The target was pancreas/duodenum homeobox protein 1 from Desulfotignum.

Target sequence: MNQNALKSIFTRDFCDTLLPPHTSDRFFEALYGDVSEGAYDIRLECLSVKPETVELGFHLIQRPGKCLVCSLTHGLPKVFARHPLIDIKGMVQKIKDVGVPVKDWRLGHTNEKNNTLHVIPFYLDMATP

Starting minibinder sequence: GEEEEEEEELLIVIIELLEILKDMLAYLRKEREKDISEEIISQLKRDIRLLERNIREMRRRRA

Backbone model:
């Protein structure tokens, strides 16, 4: 699948279908038993599209009055990889269902872009003929 | 069934995160020469307490 076709699939709306923004509240309710203890929102965004690899990102966005830098986001990739509410396997299946030839996936290390934004890379490796 | 398997997976994930936070706290306490914010330490301790409480409650429901 060419790069322009991939870009047309990985829109903001599609990424929000893969990870609904309200998942953040469910994530913290499950984790702490209290949504108000959550320090960030979790949004999926497309970071780059290349012929053999699509890079998505779990954007961890500081909530008002909270401290994102106080949170251990560098430990989160290991947690996200098997978290039932993030459900990466389900995301990958939905991506395949719209015709994207995903061969494999992996998470990268958390990138601290600034004090209010951390990003966990989520790579999709494409199957090629 | 499926709800029970999802709750077991969630418990495993919460325990794993708890261990990561405890390791970070131990590391930060040992690094005397590093710039350590009291706010970060305080929030980390709070997060650990919340996870421990939730784990106890989840285990109690399963017993």
């Amino acid at each position: 699948m060419n790069q322009n076709a991939l870009k047309s699939i990985f829109t903001r709306d599609f990424c929000d279908t893969l990870l609904p923004p309200h998942t953040s509240d469910r994530f913290f309710e499950a984790l702490y038993g209290d949504v108000s203890e959550g320090a960030y929102d979790i949004r999926l965004e497309c970071l780059s599209v290349k012929p053999e690899t699509v890079e998505l990102g779990f954007h961890l966005i500081q909530r008002p009055g909270k401290c994102l830098v106080c949170s251990l986001t560098h430990g989160l990739p290991k947690v996200f990889a098997r978290h039932p509410l993030i459900d990466i396997k389900g995301m990958v299946q939905k991506i395949k269902d719209v015709g994207v030839p995903v061969k494999d996936w992996r998470l990268g290390h958390t990138n601290e872009k600034n004090n209010t934004l951390h990003v966990i890379p989520f790579y999709l490796d494409m199957a090629t003929p | 069934g499926e709800e029970e398997e999802e709750e077991e997976e969630l418990l495993i994930v919460i325990i794993e995160l708890l261990e990561i936070l405890k390791d970070m706290l131990a590391y930060l306490r040992k690094e005397r020469e590093k710039d350590i914010s009291e706010e970060i330490i305080s929030q980390l301790k709070r997060d650990i307490r919340l996870l421990e409480r939730n784990i106890r409650e989840m285990r109690r429901r399963r017993a």

All structures and binding outcomes here were predicted by computer from a modelled interface, and none was measured.

## Mutant 1: Leu10, Glu39, Arg46

The binder received tyrosine in place of Leu10, phenylalanine in place of Glu39 and tyrosine in place of Arg46. Leu10 had rested on target Ala30 and Glu39 on target Cys70, while Arg46 had formed a salt bridge with target Glu37. The combination was predicted to weaken binding, and the starting sequence remained the working design. No reliable bound arrangement emerged, so the contacts offered no explanation.

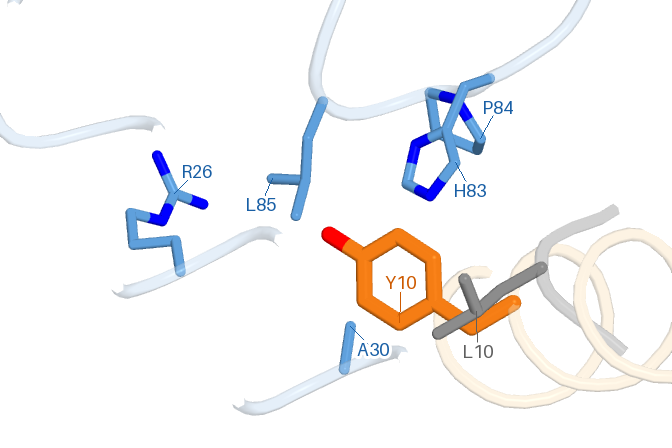
Tyrosine (orange) in place of binder Leu10 (gray), with target Arg26, Ala30, His83, Pro84 and Leu85 in blue. The close-ups each come from a single predicted structure, whose polar contacts are dashed; the text counts only contacts that most of the models share.

## Mutant 2: Val13

Proline went in place of Val13, a residue of the binder's first helix that touched target Val79, Arg82 and His83. Predicted binding hardly changed, and valine stayed. Of those partners proline kept only His83, and binder Glu9 lost its salt bridge to target Arg82. A new contact between binder Leu10 and target Leu85 may have compensated.

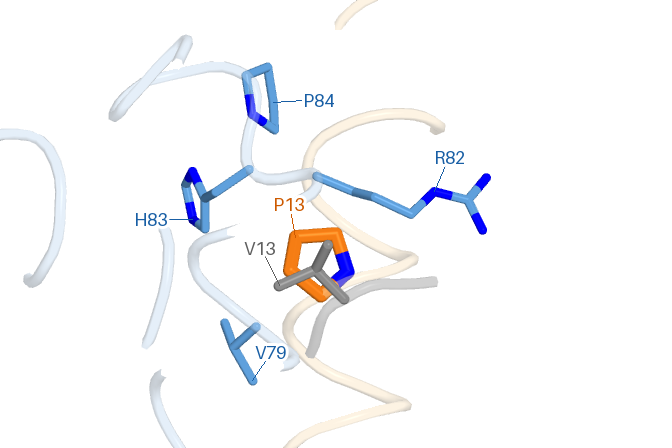
Proline in place of binder Val13, beside target Val79, Arg82, His83 and Pro84.

## Mutant 3: Ile14

This mutant had threonine in place of Ile14, which had leaned on target Leu31. The mutation was computed to be favorable and entered the working design. Threonine only grazed target Ala30 and Leu31, but binder Leu10 now reached target Leu85 and binder Asp47 met target Tyr32, while binder Val13 left target Val79. The smaller side chain may have let the helices settle differently against the target.

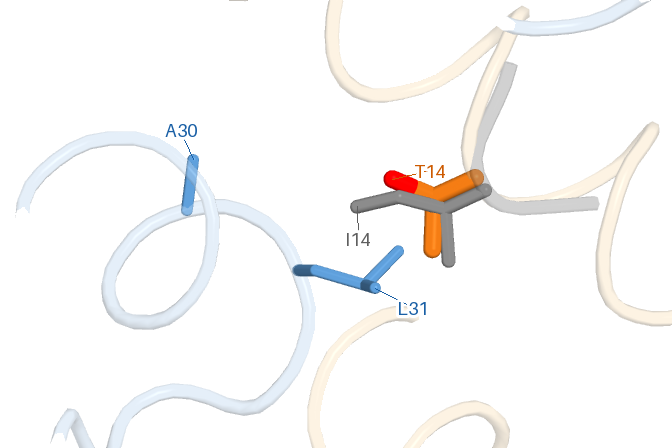
Threonine in place of binder Ile14, near target Ala30 and Leu31.

## Mutant 4: Val13, Ile40, Gln43

The mutations were arginine in place of Val13, valine in place of Ile40 and alanine in place of Gln43. On the target, Arg82 and His83 had met the old valine, Cys70 and Leu72 the isoleucine, and Cys70 the glutamine. The set was predicted to destabilize the complex severely and was dropped. The binder could not be placed with confidence. A long, positive side chain beside target Arg82 was one plausible cause, though it was not tested alone.

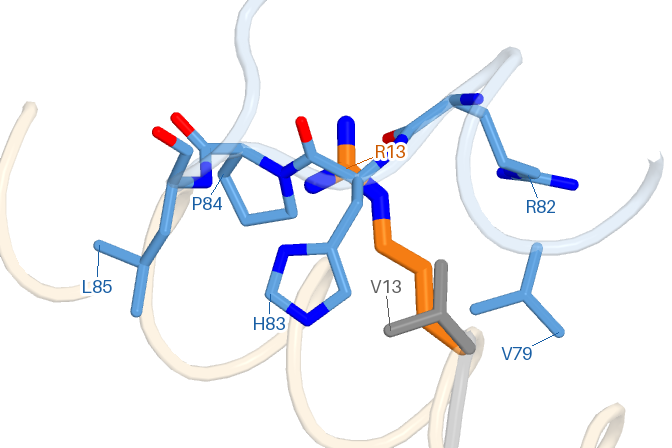
Arginine in place of binder Val13, laid onto the earlier design's pose near target Val79, Arg82, His83 and Pro84.

## Mutant 5: Leu44, Leu50, Asn54

The binder's second helix took tyrosine in place of Leu44, isoleucine in place of Leu50 and phenylalanine in place of Asn54. Leu44 had touched target Leu72, and Leu50 target Tyr32 and Glu37. Asn54 had lain against the same tyrosine and hydrogen-bonded to the backbone of target Ala30 and Leu31. Computed to be highly unfavorable, the mutant was discarded. Its bound position was uncertain, but phenylalanine's inability to replace asparagine's hydrogen bonds may have contributed.

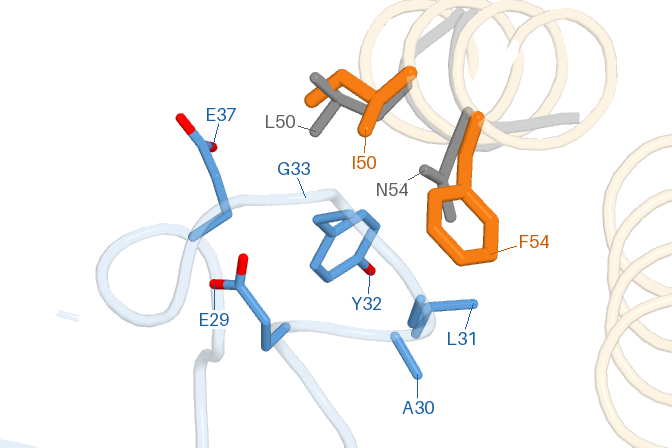
Phenylalanine in place of binder Asn54 and isoleucine in place of Leu50, with target Ala30, Leu31, Tyr32 and Glu37.

## Mutant 6: Leu17

Tyrosine was put in place of binder Leu17, which sat against target Leu31 and Val79. It was predicted to strengthen binding and joined Thr14 in the working design. Tyrosine kept both contacts and also reached target Leu76. Its broad aromatic ring probably covered this hydrophobic patch more fully than leucine had.

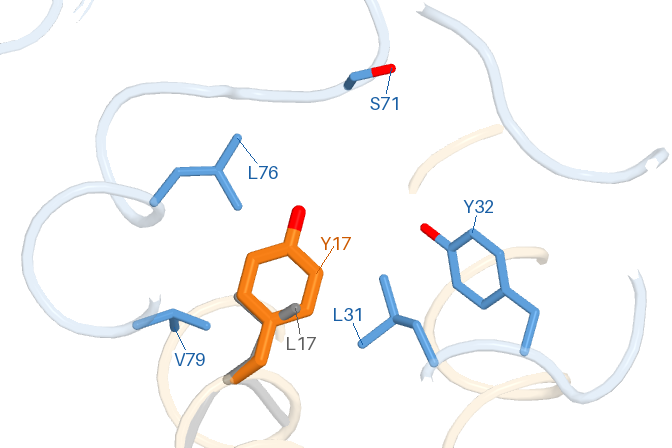
Tyrosine in place of binder Leu17, among target Leu31, Tyr32, Ser71, Leu76 and Val79.

## Mutant 7: Glu9, Ile12, Ile20

Here the binder carried phenylalanine in place of Glu9, threonine in place of Ile12 and valine in place of Ile20. Glu9 had paired with target Arg82 and touched target Pro84, Ile12 had brushed that arginine, and Ile20 had covered target Gly75. Binding was predicted to weaken sharply, so none was kept. Phenylalanine lay against Arg82 and Pro84, threonine remained marginal, and valine scarcely reached Gly75. Binder Glu16 also switched its salt bridge from target Lys78 to Arg82. Shortening a side chain opposite glycine may have left a gap, though the effects could not be separated.

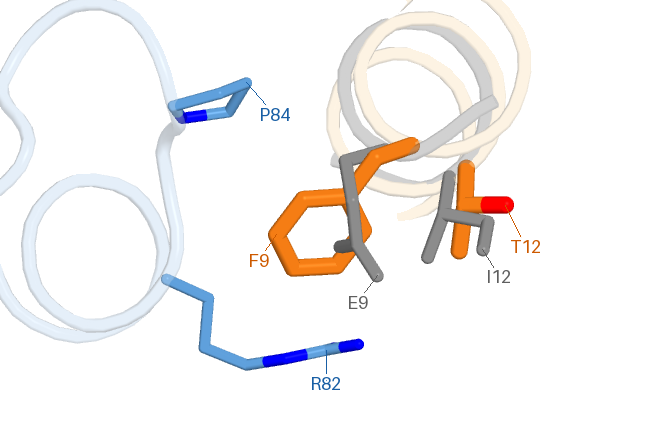
Phenylalanine in place of binder Glu9 and threonine in place of Ile12, with target Arg82 and Pro84.

## Mutant 8: Glu9, Leu10, Leu51

Aspartate in place of Glu9 came with methionine in place of Leu10 and alanine in place of Leu51. Glu9 had bridged to target Arg82, Leu10 had met target Ala30, Pro84 and Leu85, and Leu51 had pressed on target Leu31 and Tyr32. The trio was computed to be strongly unfavorable and was set aside. Aspartate lost the salt bridge, and alanine made only faint contact. These losses apparently outweighed methionine's added contact with target His83 and new hydrogen bonds from binder Tyr17 and Asp47 to target Tyr32.

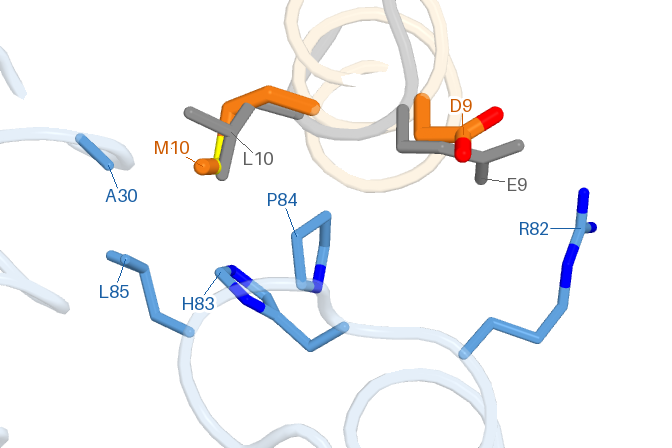
Methionine in place of binder Leu10 and aspartate in place of Glu9, with target Ala30, Arg82, His83, Pro84 and Leu85.

## Mutant 9: Glu9, Glu39, Leu50

Arginine went in place of both Glu9 and Glu39, and valine in place of Leu50. Their target partners had been Arg82 and Pro84 for the first, Cys70 for the second, and Tyr32 and Glu37 for the third. The computed effect was neutral, leaving the working design unchanged. Arg9 kept only Pro84, Arg39 added target Cys67, and Val50 held both of leucine's contacts. Binder Glu16 formed a salt bridge with target Arg82, perhaps making up for the one lost.

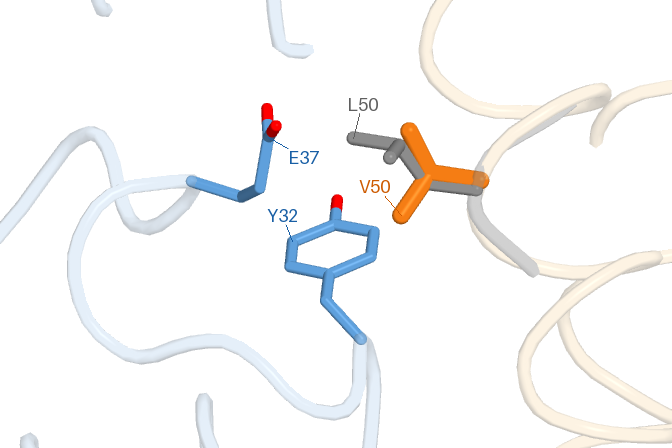
Valine in place of binder Leu50, next to target Tyr32 and Glu37.

## Mutant 10: Glu9, Glu16, Tyr17

This mutant combined glutamine in place of Glu9, tryptophan in place of Glu16 and leucine in place of Tyr17. The glutamates had paired with target Arg82 and Lys78, respectively, and the tyrosine had contacted target Leu31, Leu76 and Val79. It was predicted to destabilize the complex and went no further. Tryptophan lay along Lys78 and Arg82, but both salt bridges vanished and leucine fell short of Leu76. Lost charge pairing and the missing ring at position 17 could each have mattered.

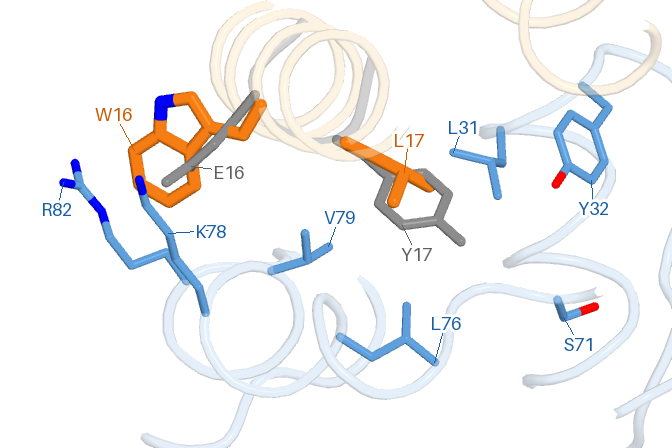
Leucine in place of binder Tyr17 and tryptophan in place of Glu16, with target Leu31, Leu76, Lys78, Val79 and Arg82.

## Mutant 11: Glu9, Ile40, Asp47

The binder took tyrosine in place of Glu9, methionine in place of Ile40 and isoleucine in place of Asp47. The old residues' partners had included target Arg82, Cys70 and Tyr32, respectively. The result was computed to be unfavorable and was not retained. Tyr9 touched target Pro84 but made no salt bridge, Met40 merely skimmed target Val69, and Ile47 stayed on Tyr32. Binder Leu50 lost Tyr32 and binder Glu39 lost Cys70, suggesting that the second helix sat less snugly.

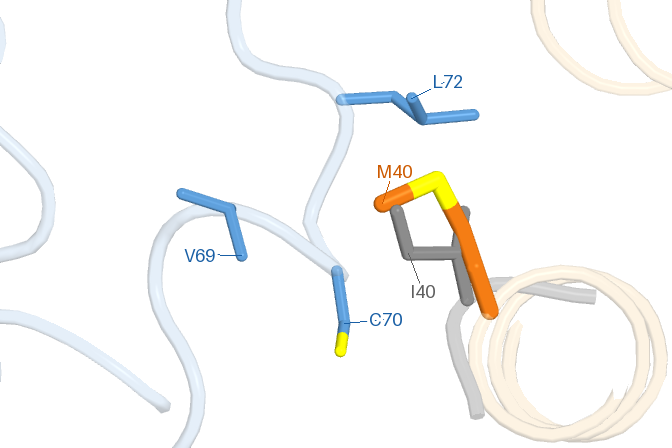
Methionine in place of binder Ile40, near target Val69, Cys70 and Leu72.

## Mutant 12: Tyr17

Histidine was tried in place of binder Tyr17, which lay on target Leu31, Leu76 and Val79. The complex was predicted to be about as stable as before, and tyrosine was retained. Histidine kept Leu31 and Val79 but missed Leu76, suggesting that a flat ring mattered more here than that particular contact.

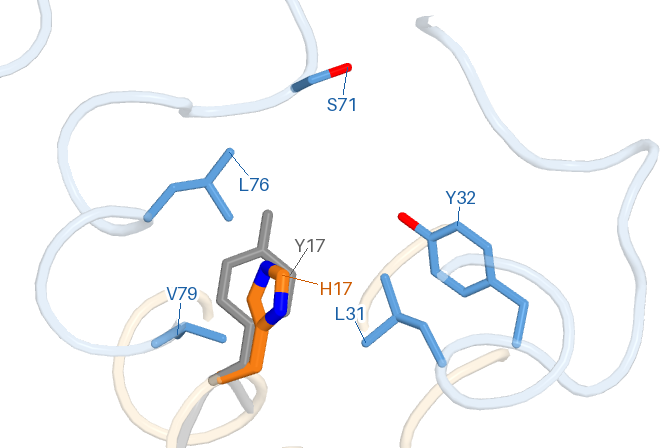
Histidine in place of binder Tyr17, with target Leu31, Tyr32, Ser71, Leu76 and Val79.

## Mutant 13: Leu51

The sole mutation was valine in place of binder Leu51, a neighbor of target Leu31 and Tyr32. It left predicted binding essentially unchanged and was not adopted. Valine gave up Leu31 but still met Tyr32, which appeared to be enough hydrophobic contact at this position.

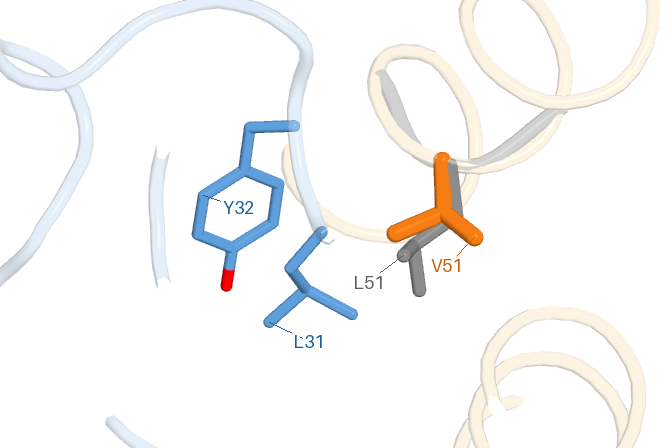
Valine in place of binder Leu51, beside target Leu31 and Tyr32.

## Mutant 14: Val13

Tyrosine went in place of binder Val13, which nestled against target Arg82 and His83. This mutation was predicted to destabilize the complex greatly, and valine stayed. Tyrosine kept both partners, added target Pro84 and hydrogen-bonded to the Arg82 backbone. However, binder Glu6 came away from Pro84, binder Glu9 lost its salt bridge, and binder Glu16 lost its packing against target Lys78. The large ring probably made its contacts at its neighbors' expense.

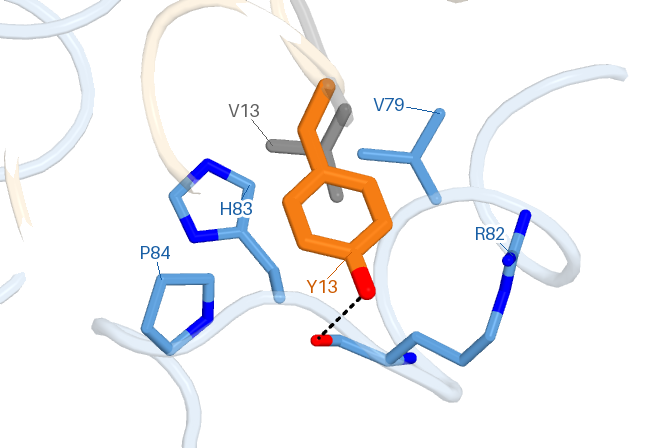
Tyrosine in place of binder Val13, with target Val79, Arg82, His83 and Pro84.

## Mutant 15: Ile40

This mutant had serine in place of Ile40, which had rested on target Cys70. The change was computed to be neutral and was not carried forward. Serine made only glancing contact with target Val69 and Cys70, and binder Glu16 traded target Lys78 for Arg82. Hydrophobic bulk at position 40 seemed to contribute little.

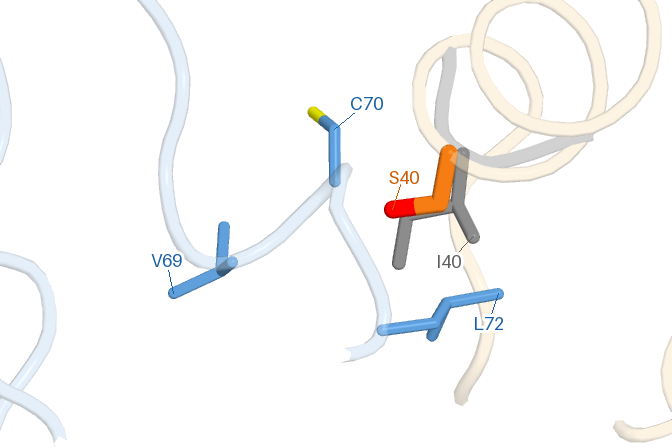
Serine in place of binder Ile40, near target Val69, Cys70 and Leu72.

## Mutant 16: Glu6, Glu39, Arg46

Leucine in place of Glu6 accompanied arginine in place of Glu39 and histidine in place of Arg46. Glu6 had touched target Pro84 and Glu39 target Cys70, while Arg46 had bridged to target Glu37. Together they were predicted to stabilize the complex, and all three entered the working design. Leu6 stayed on Pro84, Arg39 brushed target Cys67 and Cys70, and His46 hydrogen-bonded to Glu37. Binder Glu16 took over from Glu9 in pairing with target Arg82. Leucine plausibly suited the nonpolar proline ring better than glutamate, but no mutant isolated it.

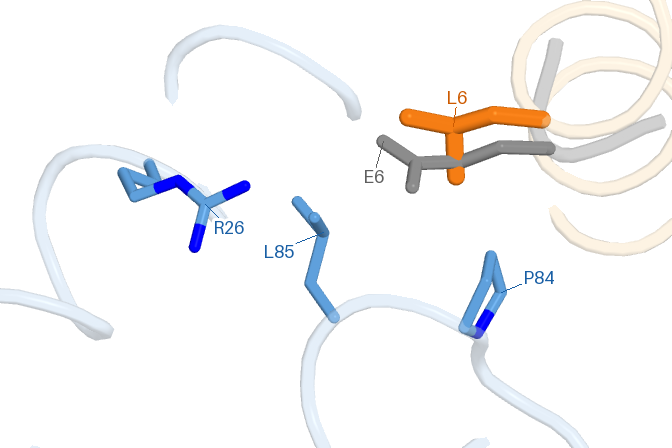
Leucine in place of binder Glu6, with target Arg26, Pro84 and Leu85.

## Mutant 17: Glu4, Leu10, Asp47

The binder received arginine in place of Glu4, isoleucine in place of Leu10 and alanine in place of Asp47. Glu4 had made no lasting contact, Leu10 had touched target Ala30, Pro84 and Leu85, and Asp47 had met target Tyr32. The mutant was computed to be favorable and became the working design. Arg4 stayed off the interface, Ile10 kept Ala30 and Pro84, and Ala47 remained on Tyr32, while binder Met24 gained target His74. Removing a charge beside the tyrosine ring may have eased its burial, although credit could not be assigned to one mutation.

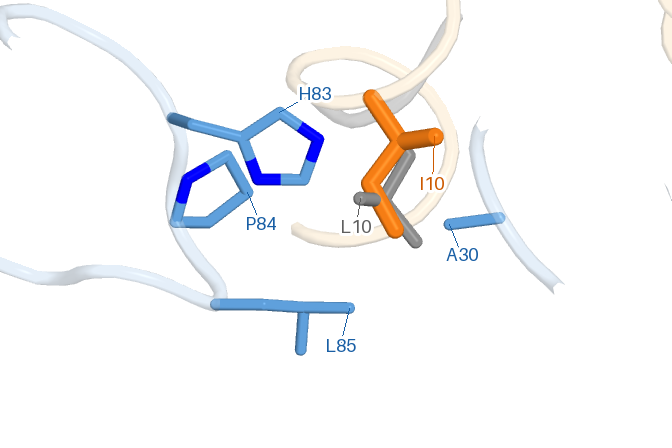
Isoleucine in place of binder Leu10, with target Ala30, His83, Pro84 and Leu85.

## Mutant 18: Tyr17

Aspartate was put in place of binder Tyr17, which now hydrogen-bonded to the backbone of target Leu72 besides touching target Leu31, Leu76 and Val79. A large weakening of binding was predicted, and the working design stood. Aspartate retained only Leu31 and Val79, and binder Ile10 lost target Pro84. Burying a short, charged side chain among hydrophobic residues was probably costly.

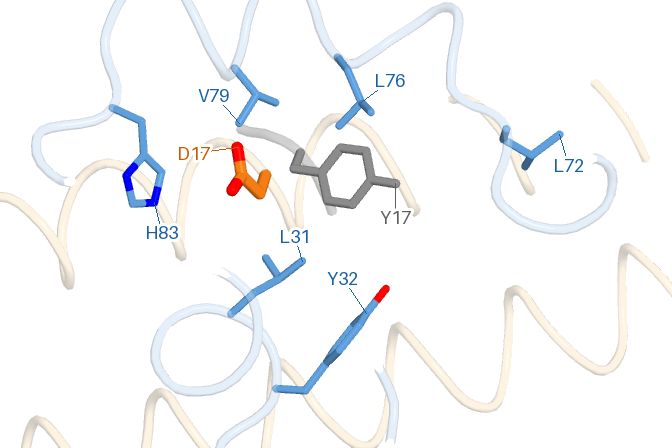
Aspartate in place of binder Tyr17, among target Leu31, Leu72, Leu76 and Val79.

## Mutant 19: Tyr17

Leucine in place of Tyr17 restored the binder's original residue where tyrosine had engaged target Leu31, Leu76, Val79 and the Leu72 backbone. The reversal was computed to be very unfavorable and was rejected. Leucine reached Leu31 and Val79 but lost Leu76 and the hydrogen bond. Given histidine's neutral result earlier, this suggested that the site favored an aromatic ring with a polar group over hydrophobicity alone.

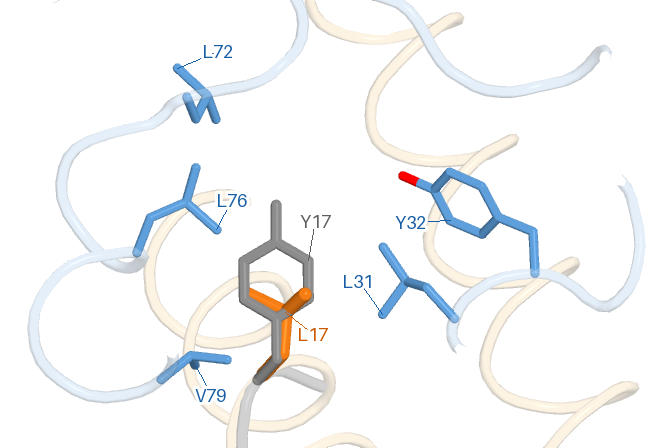
Leucine in place of binder Tyr17, with target Leu31, Tyr32, Leu72, Leu76 and Val79.

## The final design and the target's preferences

The best design overall was mutant 17: GEERELEEEILIVTIEYLEILKDMLAYLRKEREKDISERIISQLKHAIRLLERNIREMRRRRA

It differed from the start by Arg4, Leu6, Ile10, Thr14, Tyr17, Arg39, His46 and Ala47. It was predicted to bind far more strongly, and its interface was modelled with confidence.

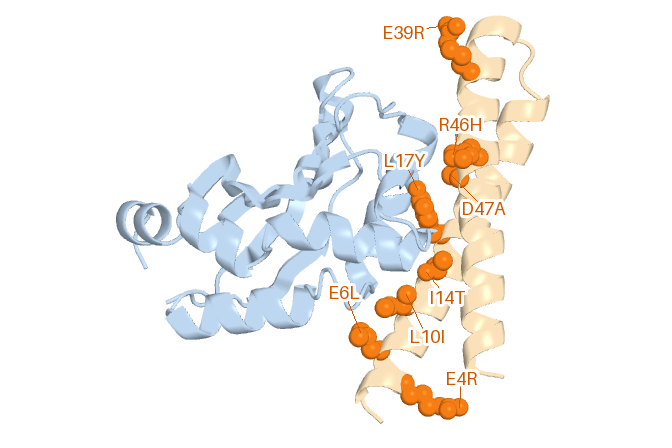
The final complex, with the target in pale blue, the binder in pale orange and side chains that differ from the start as orange spheres.

The predictions most clearly favored a polar aromatic residue at binder position 17, with tyrosine covering target Leu31, Leu76 and Val79 and bonding to the Leu72 backbone. Nearby, they preferred threonine to isoleucine at 14, and a compact residue at 13 against target Arg82 and His83. With less direct support, they favored nonpolar side chains at 6 and 10 around target Pro84, isoleucine at 20 over target Gly75, and a glutamate at 9 or 16 within reach of target Arg82 or Lys78. Binder Leu21 and Met24 covered the target's Ser71 to His74 stretch but were never varied.

On the second helix, the favored design surrounded target Tyr32 with nonpolar residues at 47, 50 and 51. It offered His46 to target Glu37, and Asn54 to the backbone of target Ala30 and Leu31. Positions 39 and 40 appeared permissive.

The predictions argued against aspartate or leucine at binder position 17 and a side chain as bulky as tyrosine at 13. On the weaker evidence of combined mutations, they also discouraged shrinking Leu51 to alanine, removing Asn54's hydrogen bonds, or giving up both glutamates at 9 and 16.